# Edits to a nanobody against a Microbacteriaceae polyketide cyclase family protein

The target was a Microbacteriaceae protein of the polyketide cyclase / dehydrase and lipid transport family, possibly a single domain of it. The site combined a largely hydrophobic helical stretch with neighbouring strands and loops bearing aromatic and charged side chains.

Target sequence: MEYVRSINVAGPIDQVASLYVDMALWPEWQPELLSVEVLEGAPPATGGRSRLTYRRGRGTMVMTESISLSDLPGTWNAVYEAPGIHNICDTRFVAVDAHTTLVEQRNVFRLSGMMRIVGVLFRNAFPHETQKSLRIYKGFVEKRLGTTP

Starting nanobody sequence: QVQLVESGGGLVQAGGSLRLSCAASGSISGIQLSGWYRQAPGKQRELVAAINSGGRTEYADSVKGRFTISRGNAKNTVYLQMNSLSVEDTAVYYCAAYEVYSGGTIPPYPGDSYWGQGTQVTVSS

Predicted starting complex, target first:
Amino acid sequence: MEYVRSINVAGPIDQVASLYVDMALWPEWQPELLSVEVLEGAPPATGGRSRLTYRRGRGTMVMTESISLSDLPGTWNAVYEAPGIHNICDTRFVAVDAHTTLVEQRNVFRLSGMMRIVGVLFRNAFPHETQKSLRIYKGFVEKRLGTTP
Amino acid sequence: QVQLVESGGGLVQAGGSLRLSCAASGSISGIQLSGWYRQAPGKQRELVAAINSGGRTEYADSVKGRFTISRGNAKNTVYLQMNSLSVEDTAVYYCAAYEVYSGGTIPPYPGDSYWGQGTQVTVSS
């Protein structure tokens, strides 16, 4: 499964990109995120790896993030892994002008076991949740920068 | 809490049919995905068929065209109609139900799962 979603964020590219990759700020716009634990390297740099724990219903979901390419402010590519999930998430930042940044995400999901069934039966939810996540991120950045259009 | 009870298993001749039922009770409003799994002796448990809350279905290749998963009108019962049975279909069949969570910044993911105790299906030649 592969798709691309994007959103315009009112802010300069350097500030938009730095807020995206700042792990200390992730709980402010990722409400299900319970913890981030660095496993290797120095995220957000290339080769950084982290364990992410999310609330899911009454339990938790654990994902491993591996940063495959960090070339900020323009590119931040990561791989997310959990049981039955391999997700390539390539994030690109493009200055539309000095005050507006396009944030674009390409997602590839390779799903196995139970997640293959979830992927088939809930396929429309994946791009929808990505767009919703981008909208939440946009709101966070614009509020923090005071740039709401 | 969700409780699942399977019924409808038994002994059947090859080429015959059986209909399995899975009755769910308890707090079932959070269930977004239901399915049937089977496990033959010495083999791993495998998916047979699944159905989501919207009525979309998925089948294992080995049962496609022979088995049909459906829900009852009250939506507390899931059925598996098994036609053209062969000895390779002999297994314990388990009903499963899943909460599936979506929203926030992560993809749809199964949460809590609930399992029945299983019902034996034996196909004789």
């Amino acid at each position: 499964m592969e798709y691309v979603r994007s959103i315009n964020v009112a802010g300069p590219i350097d500030q938009v990109a730095s807020l995206y990759v700042d792990m200390a700020l992730w709980p402010e716009w990722q409400p299900e995120l319970l913890s981030v634990e660095v496993l290797e390297g120095a995220p957000p740099a290339t080769g950084g790896r982290s364990r992410l724990t999310y609330r899911r219903g009454r339990g938790t979901m654990v994902m491993t993030e591996s940063i495959s390419l960090s070339d900020l402010p323009g590119t931040w590519n990561a791989v997310y892994e959990a049981p039955g999930i391999h997700n390539i998430c390539d994030t690109r930042f493009v200055a539309v002008d000095a005050h507006t940044t396009l944030v674009e995400q390409r997602n590839v999901f390779r799903l196995s076991g139970m997640m293959r069934i979830v992927g088939v039966l809930f396929r429309n939810a994946f791009p929808h949740e990505t767009q919703k996540s981008l909208r939440i991120y946009k709101g966070f950045v614009e509020k923090r920068l005071g740039t709401t259009p | 809490q969700v409780q699942l009870v399977e019924s409808g298993g038994g002994l059947v001749q090859a080429g015959g049919s059986l209909r399995l039922s899975c009755a769910a009770s308890g707090s079932i409003s959070g269930i977004q995905l239901s399915g049937w799994y089977r496990q033959a002796p010495g083999k791993q448990r495998e998916l047979v068929a699944a159905i989501n809350s919207g009525g979309r279905t998925e089948y294992a290749d080995s049962v496609k065209g022979r088995f049909t998963i459906s829900r009852g009108n009250a939506k507390n019962t899931v059925y598996l109609q098994m036609n053209s049975l062969s000895v390779e279909d002999t297994a314990v069949y388990y009903c499963a139900a899943y909460e599936v969570y979506s929203g926030g910044t992560i993809p749809p993911y199964p949460g809590d799962s609930y399992w029945g105790q299983g019902t034996q299906v034996t196909v004789s030649s």

All structures and binding effects described here were computed, not measured. Residues are numbered sequentially along each chain, without an antibody numbering scheme.

In the starting design, the binder's CDR1, CDR2 and framework Leu47 lay against target Met114, Ile117, Leu121 and Phe122. CDR3 reached further, setting its Pro107-Pro108-Tyr109-Pro110 segment among hydrophobic residues of the target's helices and strands.

## Trial 1: N52Y/T57M

The CDR2 pair N52Y/T57M ranked about level with the starting design and was not kept. Binder Asn52 had hydrogen-bonded to the backbone of target Leu121 and touched Phe122. In an altered pose, Tyr52 met target Asn124, Ala125 and His128 instead, perhaps compensating for that loss. Binder Met57 formed no lasting contact.

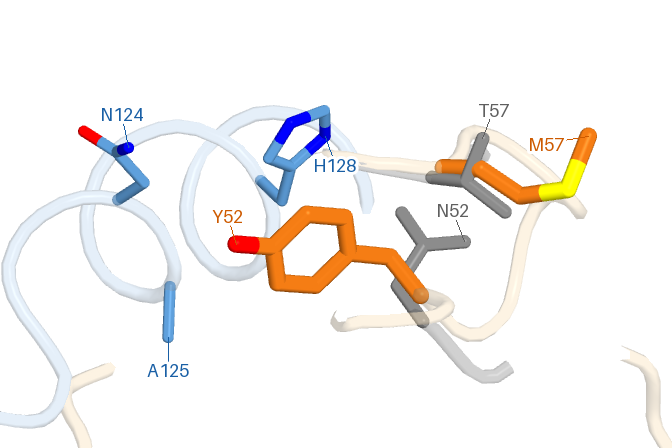
N52Y/T57M near target Asn124, Ala125 and His128, with the old binder laid onto the new pose (old side chains gray, new ones orange, target residues blue). Throughout, dashed lines are the polar contacts of just the one model drawn; the text goes by what most predictions agree on, which may be fewer bonds.

## Trial 2: I106N

Computed binding went down with I106N in CDR3, so the starting design was retained. Binder Ile106 had rested against target Tyr54, and asparagine touched both Tyr54 and Arg56 of the target. A polar amide was probably a poorer partner for the aromatic ring than a hydrocarbon side chain.

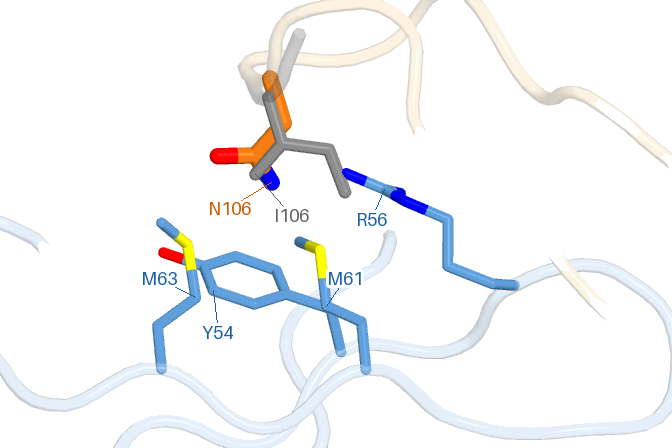
I106N with target Tyr54, Arg56, Met61 and Met63.

## Trial 3: T105S

T105S was predicted to boost binding and gave the best design so far. Threonine at this CDR3 position had simply touched target Gln30, whereas serine hydrogen-bonded to it and also reached target Tyr54. Removing the methyl group may have let the hydroxyl settle more favorably.

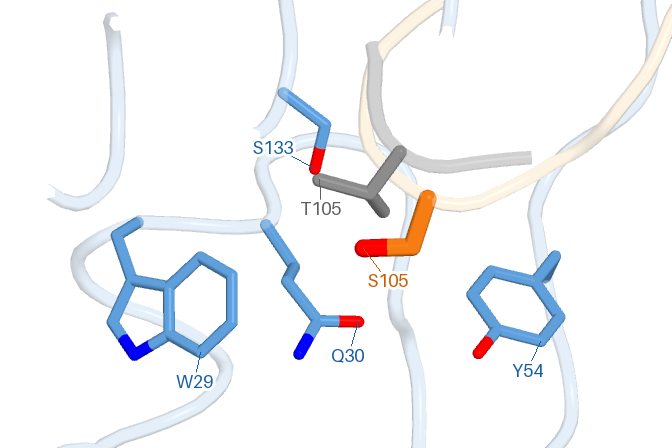
T105S with target Trp29, Gln30, Tyr54 and Ser133.

## Trial 4: P110L/D112W

P110L/D112W ranked far lower than the best design so far and was discarded. Binder Pro110 had contacted target Met115 and Val118, with a backbone hydrogen bond to target Arg56, while binder Asp112 formed a salt bridge with target Arg58. The variant could not be placed reliably on the target. Losing the proline's rigidity, the negative charge or both may have been responsible.

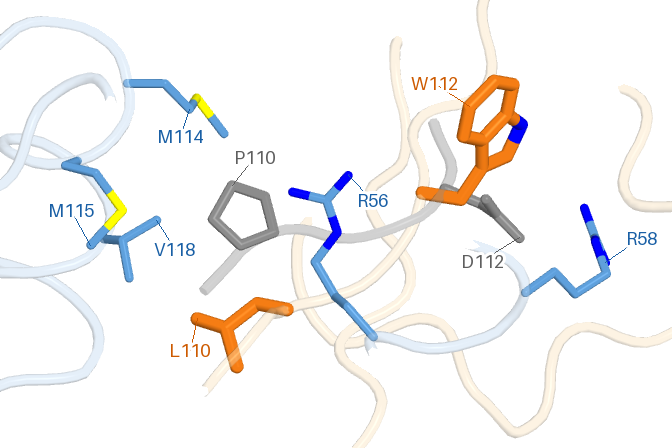
P110L/D112W laid onto the earlier design's pose, with target Arg56, Arg58, Met114, Met115 and Val118.

## Trial 5: R56W/P110D

R56W/P110D was predicted to diminish binding and was dropped. Replacing binder Arg56 removed a positive charge near target Arg123, and the tryptophan leaned on that residue instead of Leu121. Binder Asp110 lay against target Met114 and Met115, without the proline's contacts to Val118 and Arg56. Binder Ser105 also lost its hydrogen bond to target Gln30. A carboxylate on a hydrophobic patch was a plausible cost, although the edits were not separated.

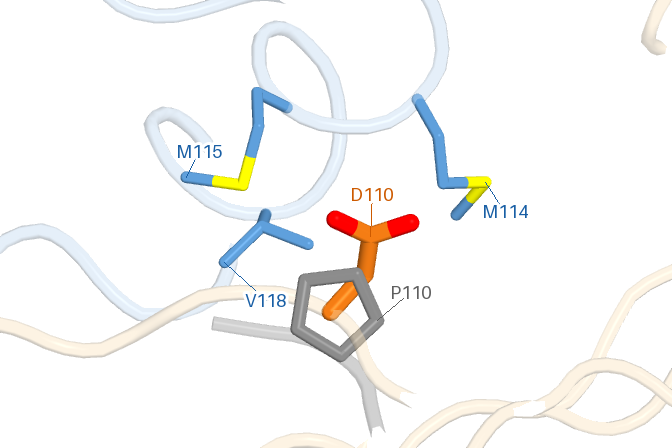
P110D with target Met114, Met115 and Val118.

## Trial 6: G111D

G111D left computed binding essentially unchanged and was not carried forward. Binder Gly111 had only grazed target Arg56. Aspartate formed a salt bridge with it, and binder Glu99 gained one with target Arg58. These pairings may have done little more than repay the cost of stripping water from the charges.

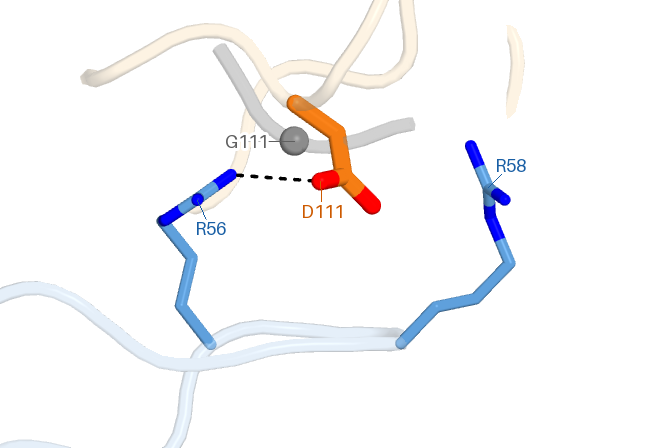
G111D with target Arg56 and Arg58.

## Trial 7: I51Y

I51Y in CDR2 was predicted to be harmless but no help, and isoleucine stayed. Both side chains made only marginal contact with target Leu121, consistent with a position that contributed little directly to the interface.

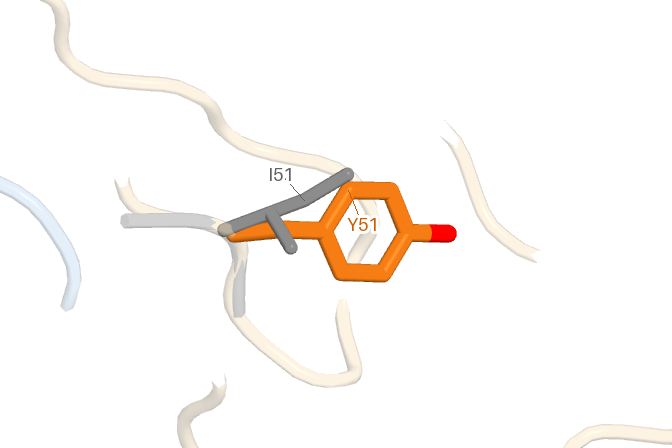
I51Y, with no target residue close enough to be drawn.

## Trial 8: I106L

I106L ranked higher and joined T105S in the best design so far. Leucine kept the contact with target Tyr54 and extended to target Glu32 and Arg56. Binder Glu99 gained a salt bridge with target Arg58, and the backbones of binder Gly103 and Ser105 gained hydrogen bonds to target Arg56 and Glu129, respectively. In exchange, binder Ser102 left target Glu129 and binder Leu33 left target Phe122. Moving the side-chain branch away from the backbone apparently let CDR3 fit better while staying hydrophobic here.

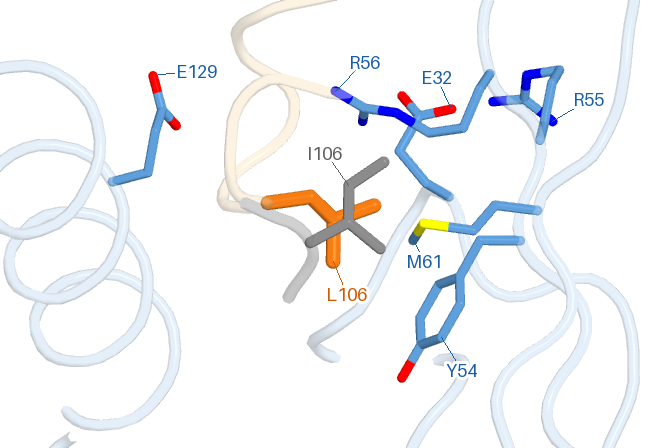
I106L with target Glu32, Tyr54, Arg55, Arg56, Met61 and Glu129.

## Trial 9: I51F

With I51F, computed binding went down sharply, and the edit was rejected. Binder Ile51 had scarcely reached target Leu121, yet the variant had no dependable pose. The contacts did not explain this, particularly as the similar tyrosine had been tolerated in the preceding design.

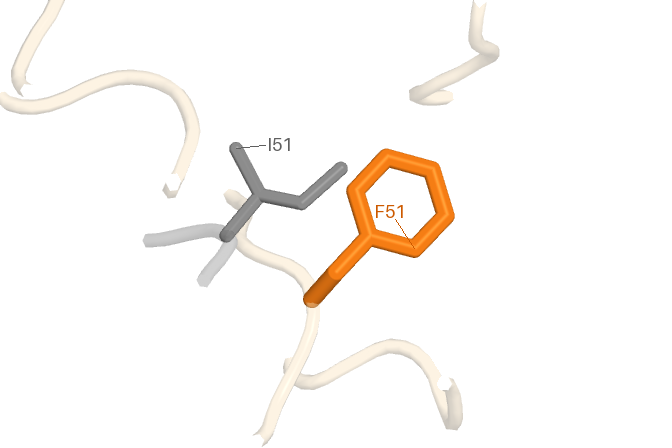
I51F, with no target residue within drawing distance.

## Trial 10: E58L/S102T

E58L/S102T was predicted to be helpful, and both edits entered the best design so far. In CDR2, Leu58 gave up the glutamate's salt bridge with target Arg116, kept target Val120 and Leu121, and added Ile117. In CDR3, Thr102 rested on target Phe122, where serine had made only glancing contacts elsewhere. Binder Arg56 stopped pressing against target Arg123. Both edits added nonpolar contact with the helical face, which probably outweighed the lost ion pair, but neither could be credited alone.

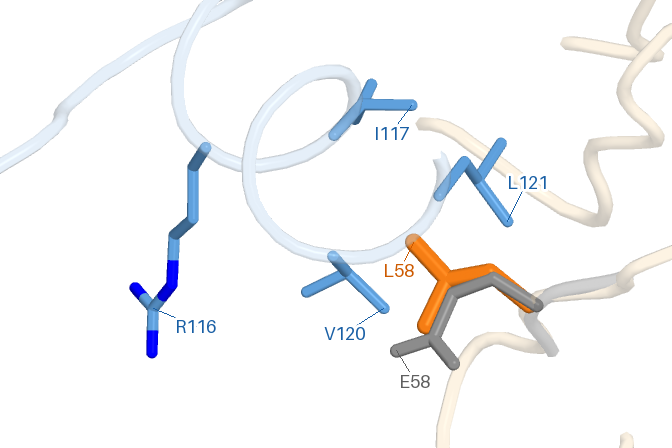
E58L with target Arg116, Ile117, Val120 and Leu121.

## Trial 11: P108A/P110L

P108A/P110L ranked far worse, so both prolines stayed. Binder Pro108 had nestled among target Phe122, Ala125 and Phe126, of which alanine reached only Phe126. Binder Leu110 kept target Met114 and Val118 but lost Met115. Despite some new contacts elsewhere, binder Tyr101 lost its backbone hydrogen bond to target Arg56, and binder Thr102 left target Phe122. The prolines likely supplied both loop shape and hydrophobic surface.

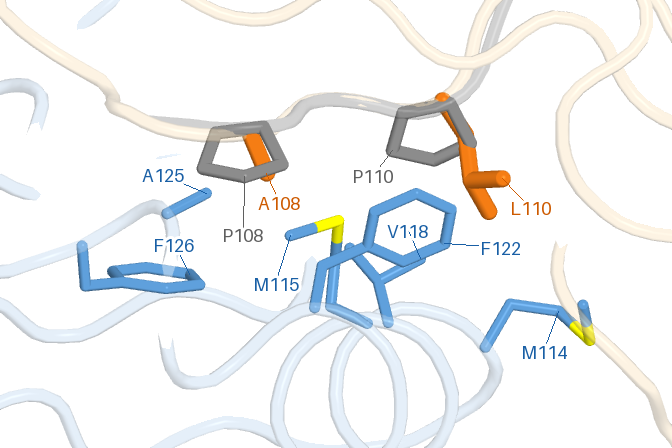
P108A/P110L with target Met114, Met115, Val118, Phe122, Ala125 and Phe126.

## Trial 12: S105R/D112E

S105R/D112E was predicted to be harmful and was set aside. Binder Arg105 kept the serine's contacts with target Glu129 and Ser133, added Pro31, Lys132 and Ile136, and formed a salt bridge with target Glu32. Binder Glu112, however, lost the aspartate's salt bridge with target Arg58. That loss, or the cost of accommodating arginine, may have outweighed the added contacts.

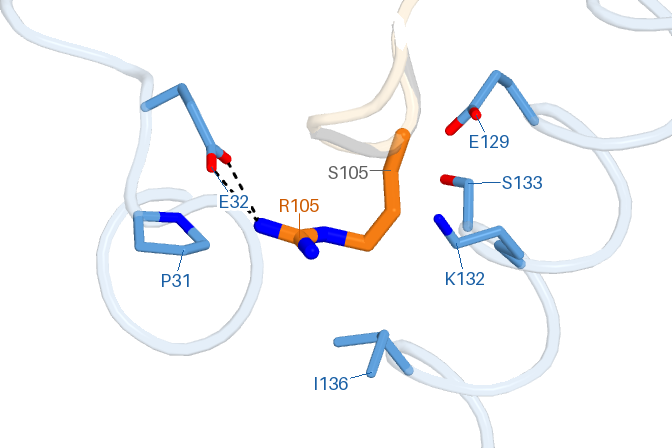
S105R with target Pro31, Glu32, Glu129, Lys132, Ser133 and Ile136.

## Trial 13: Y98F

Y98F ranked about the same as the best design so far and was not adopted. Either ring lay against target Met114, although binder Tyr109 lost touch with target Met115 in the variant. The hydroxyl of binder Tyr98 thus appeared dispensable.

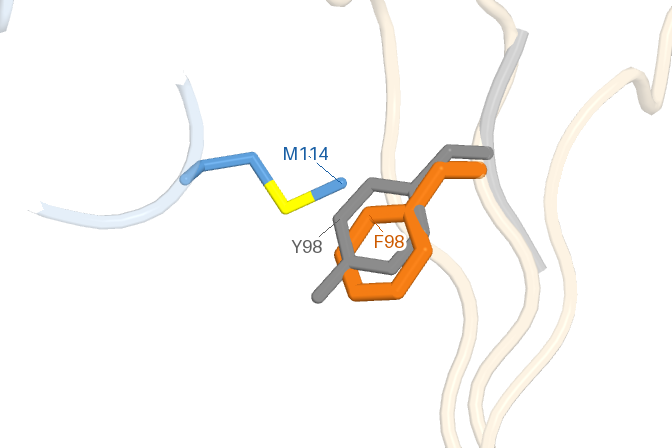
Y98F with target Met114.

## Trial 14: L58E/P108V

Computed binding went far down with L58E/P108V, which was discarded. Binder Glu58 recovered its salt bridge with target Arg116 but surrendered Ile117 and Val120. Binder Val108 kept the proline's partners and added target Val118, yet binder Glu99 and Tyr101 lost their polar links to target Arg58 and Arg56, respectively. Reduced hydrophobic cover in CDR2 and a reshaped CDR3 could both have contributed.

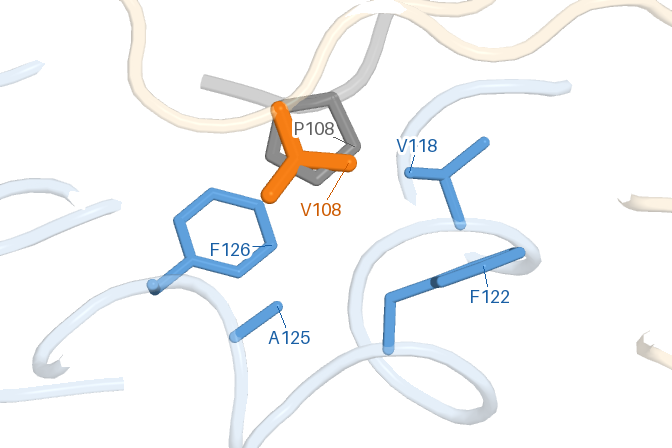
P108V with target Val118, Phe122, Ala125 and Phe126.

## Trial 15: S105R/L106I

S105R/L106I ranked much lower and was not kept. This time binder Arg105 left target Glu129 and Ser133, touching Gln30 and hydrogen-bonding to Tyr20 and Tyr80. Binder Ile106 held target Tyr54 but traded Glu32 and Arg56 for Met61. Binder Asn52, Tyr101 and Thr102 also lost contacts, suggesting that the pair disturbed the fit well beyond the edited positions.

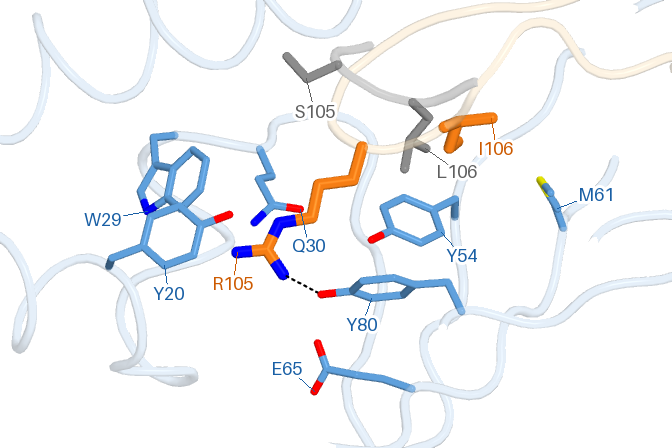
S105R/L106I near target Tyr20, Gln30, Tyr54, Met61 and Tyr80, with the old binder laid onto the new pose.

## Trial 16: S105K

S105K was predicted to diminish binding greatly, and serine was retained. Lysine touched target Gln30 but lost the backbone hydrogen bond to target Glu129 and the contact with Ser133, while binder Leu106 parted from target Glu32. Together with both arginine variants, this single edit suggested that a long, positive side chain suited the position poorly.

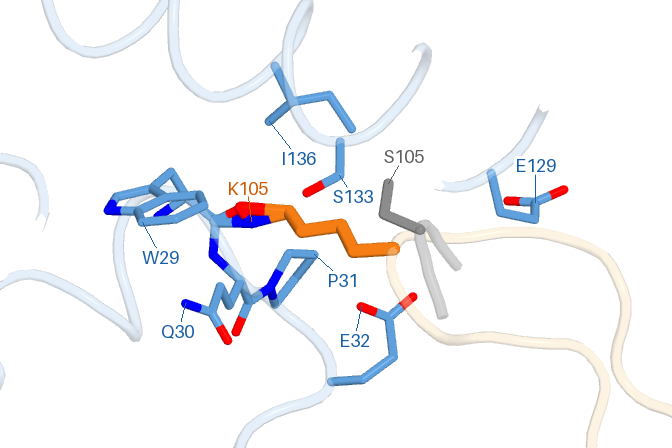
S105K with target Gln30, Glu32, Glu129, Ser133 and their neighbours.

## Trial 17: R56K/P108L

R56K/P108L ranked far worse and was rejected. Binder Lys56 stayed against target Leu121 and hydrogen-bonded to the backbone of target Val120. Binder Leu108 gained target Val118 but lost Ala125. As with the valine variant, binder Glu99 and Tyr101 lost their links to target Arg58 and Arg56. Every replacement of binder Pro108 coincided with loss of the Tyr101 hydrogen bond, hinting at a structural role, although each came with a second edit.

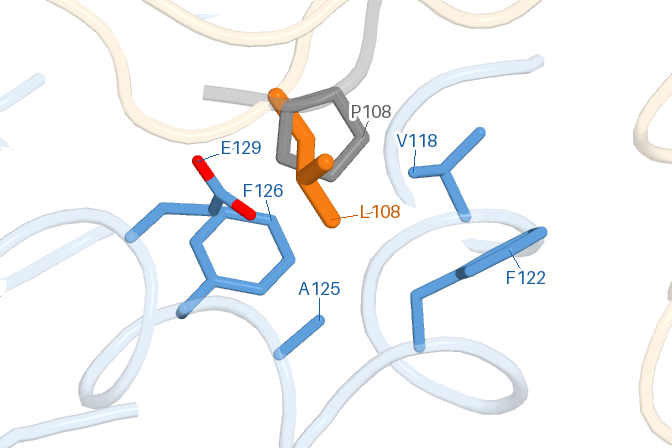
P108L with target Val118, Phe122, Ala125, Phe126 and Glu129.

## Final design: E58L/S102T/T105S/I106L

The best design overall was the one reached in trial 10, carrying E58L/S102T/T105S/I106L. It ranked far better than the starting design, and its interface was predicted with confidence.

Final nanobody sequence: QVQLVESGGGLVQAGGSLRLSCAASGSISGIQLSGWYRQAPGKQRELVAAINSGGRTLYADSVKGRFTISRGNAKNTVYLQMNSLSVEDTAVYYCAAYEVYTGGSLPPYPGDSYWGQGTQVTVSS

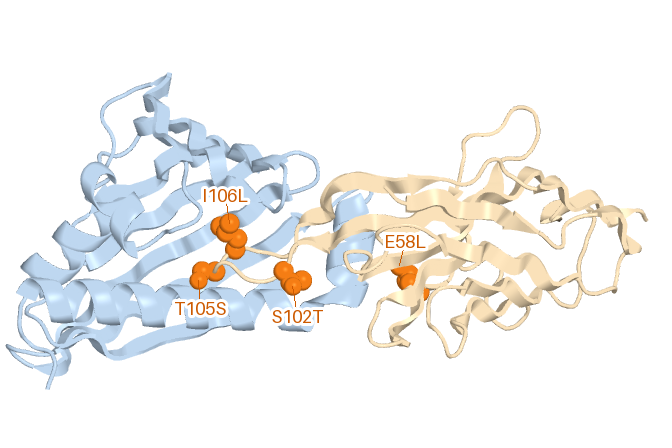
The whole final complex, with the target pale blue, the binder pale orange and side chains that differ from the start as orange spheres.

## What the predictions favored

The predictions favored nonpolar cover over the target's helical face from Met114 to Phe126. Binder Leu33, Leu47, Leu58, Val100 and Thr102 supplied it, along with either tyrosine or phenylalanine at 98. The binder's Pro107-Pro108-Tyr109-Pro110 segment linked this face to target Met61, Ile85 and Phe109.

Elsewhere in CDR3, the preferred residues were a small, hydroxyl-bearing serine at 105 and leucine, rather than isoleucine or asparagine, at 106 beside target Tyr54. The favored loop made backbone hydrogen bonds to target Arg56 and Glu129, and paired binder Glu99 and Asp112 with target Arg58.

The binder changes to avoid were long, positive side chains at 105, phenylalanine at 51 and, on the evidence of paired edits only, replacement of Pro108, Pro110 or Asp112. Added salt bridges or larger side chains did not reliably raise computed binding, which seemed to depend more on hydrophobic fit and on preserving the shape of CDR3.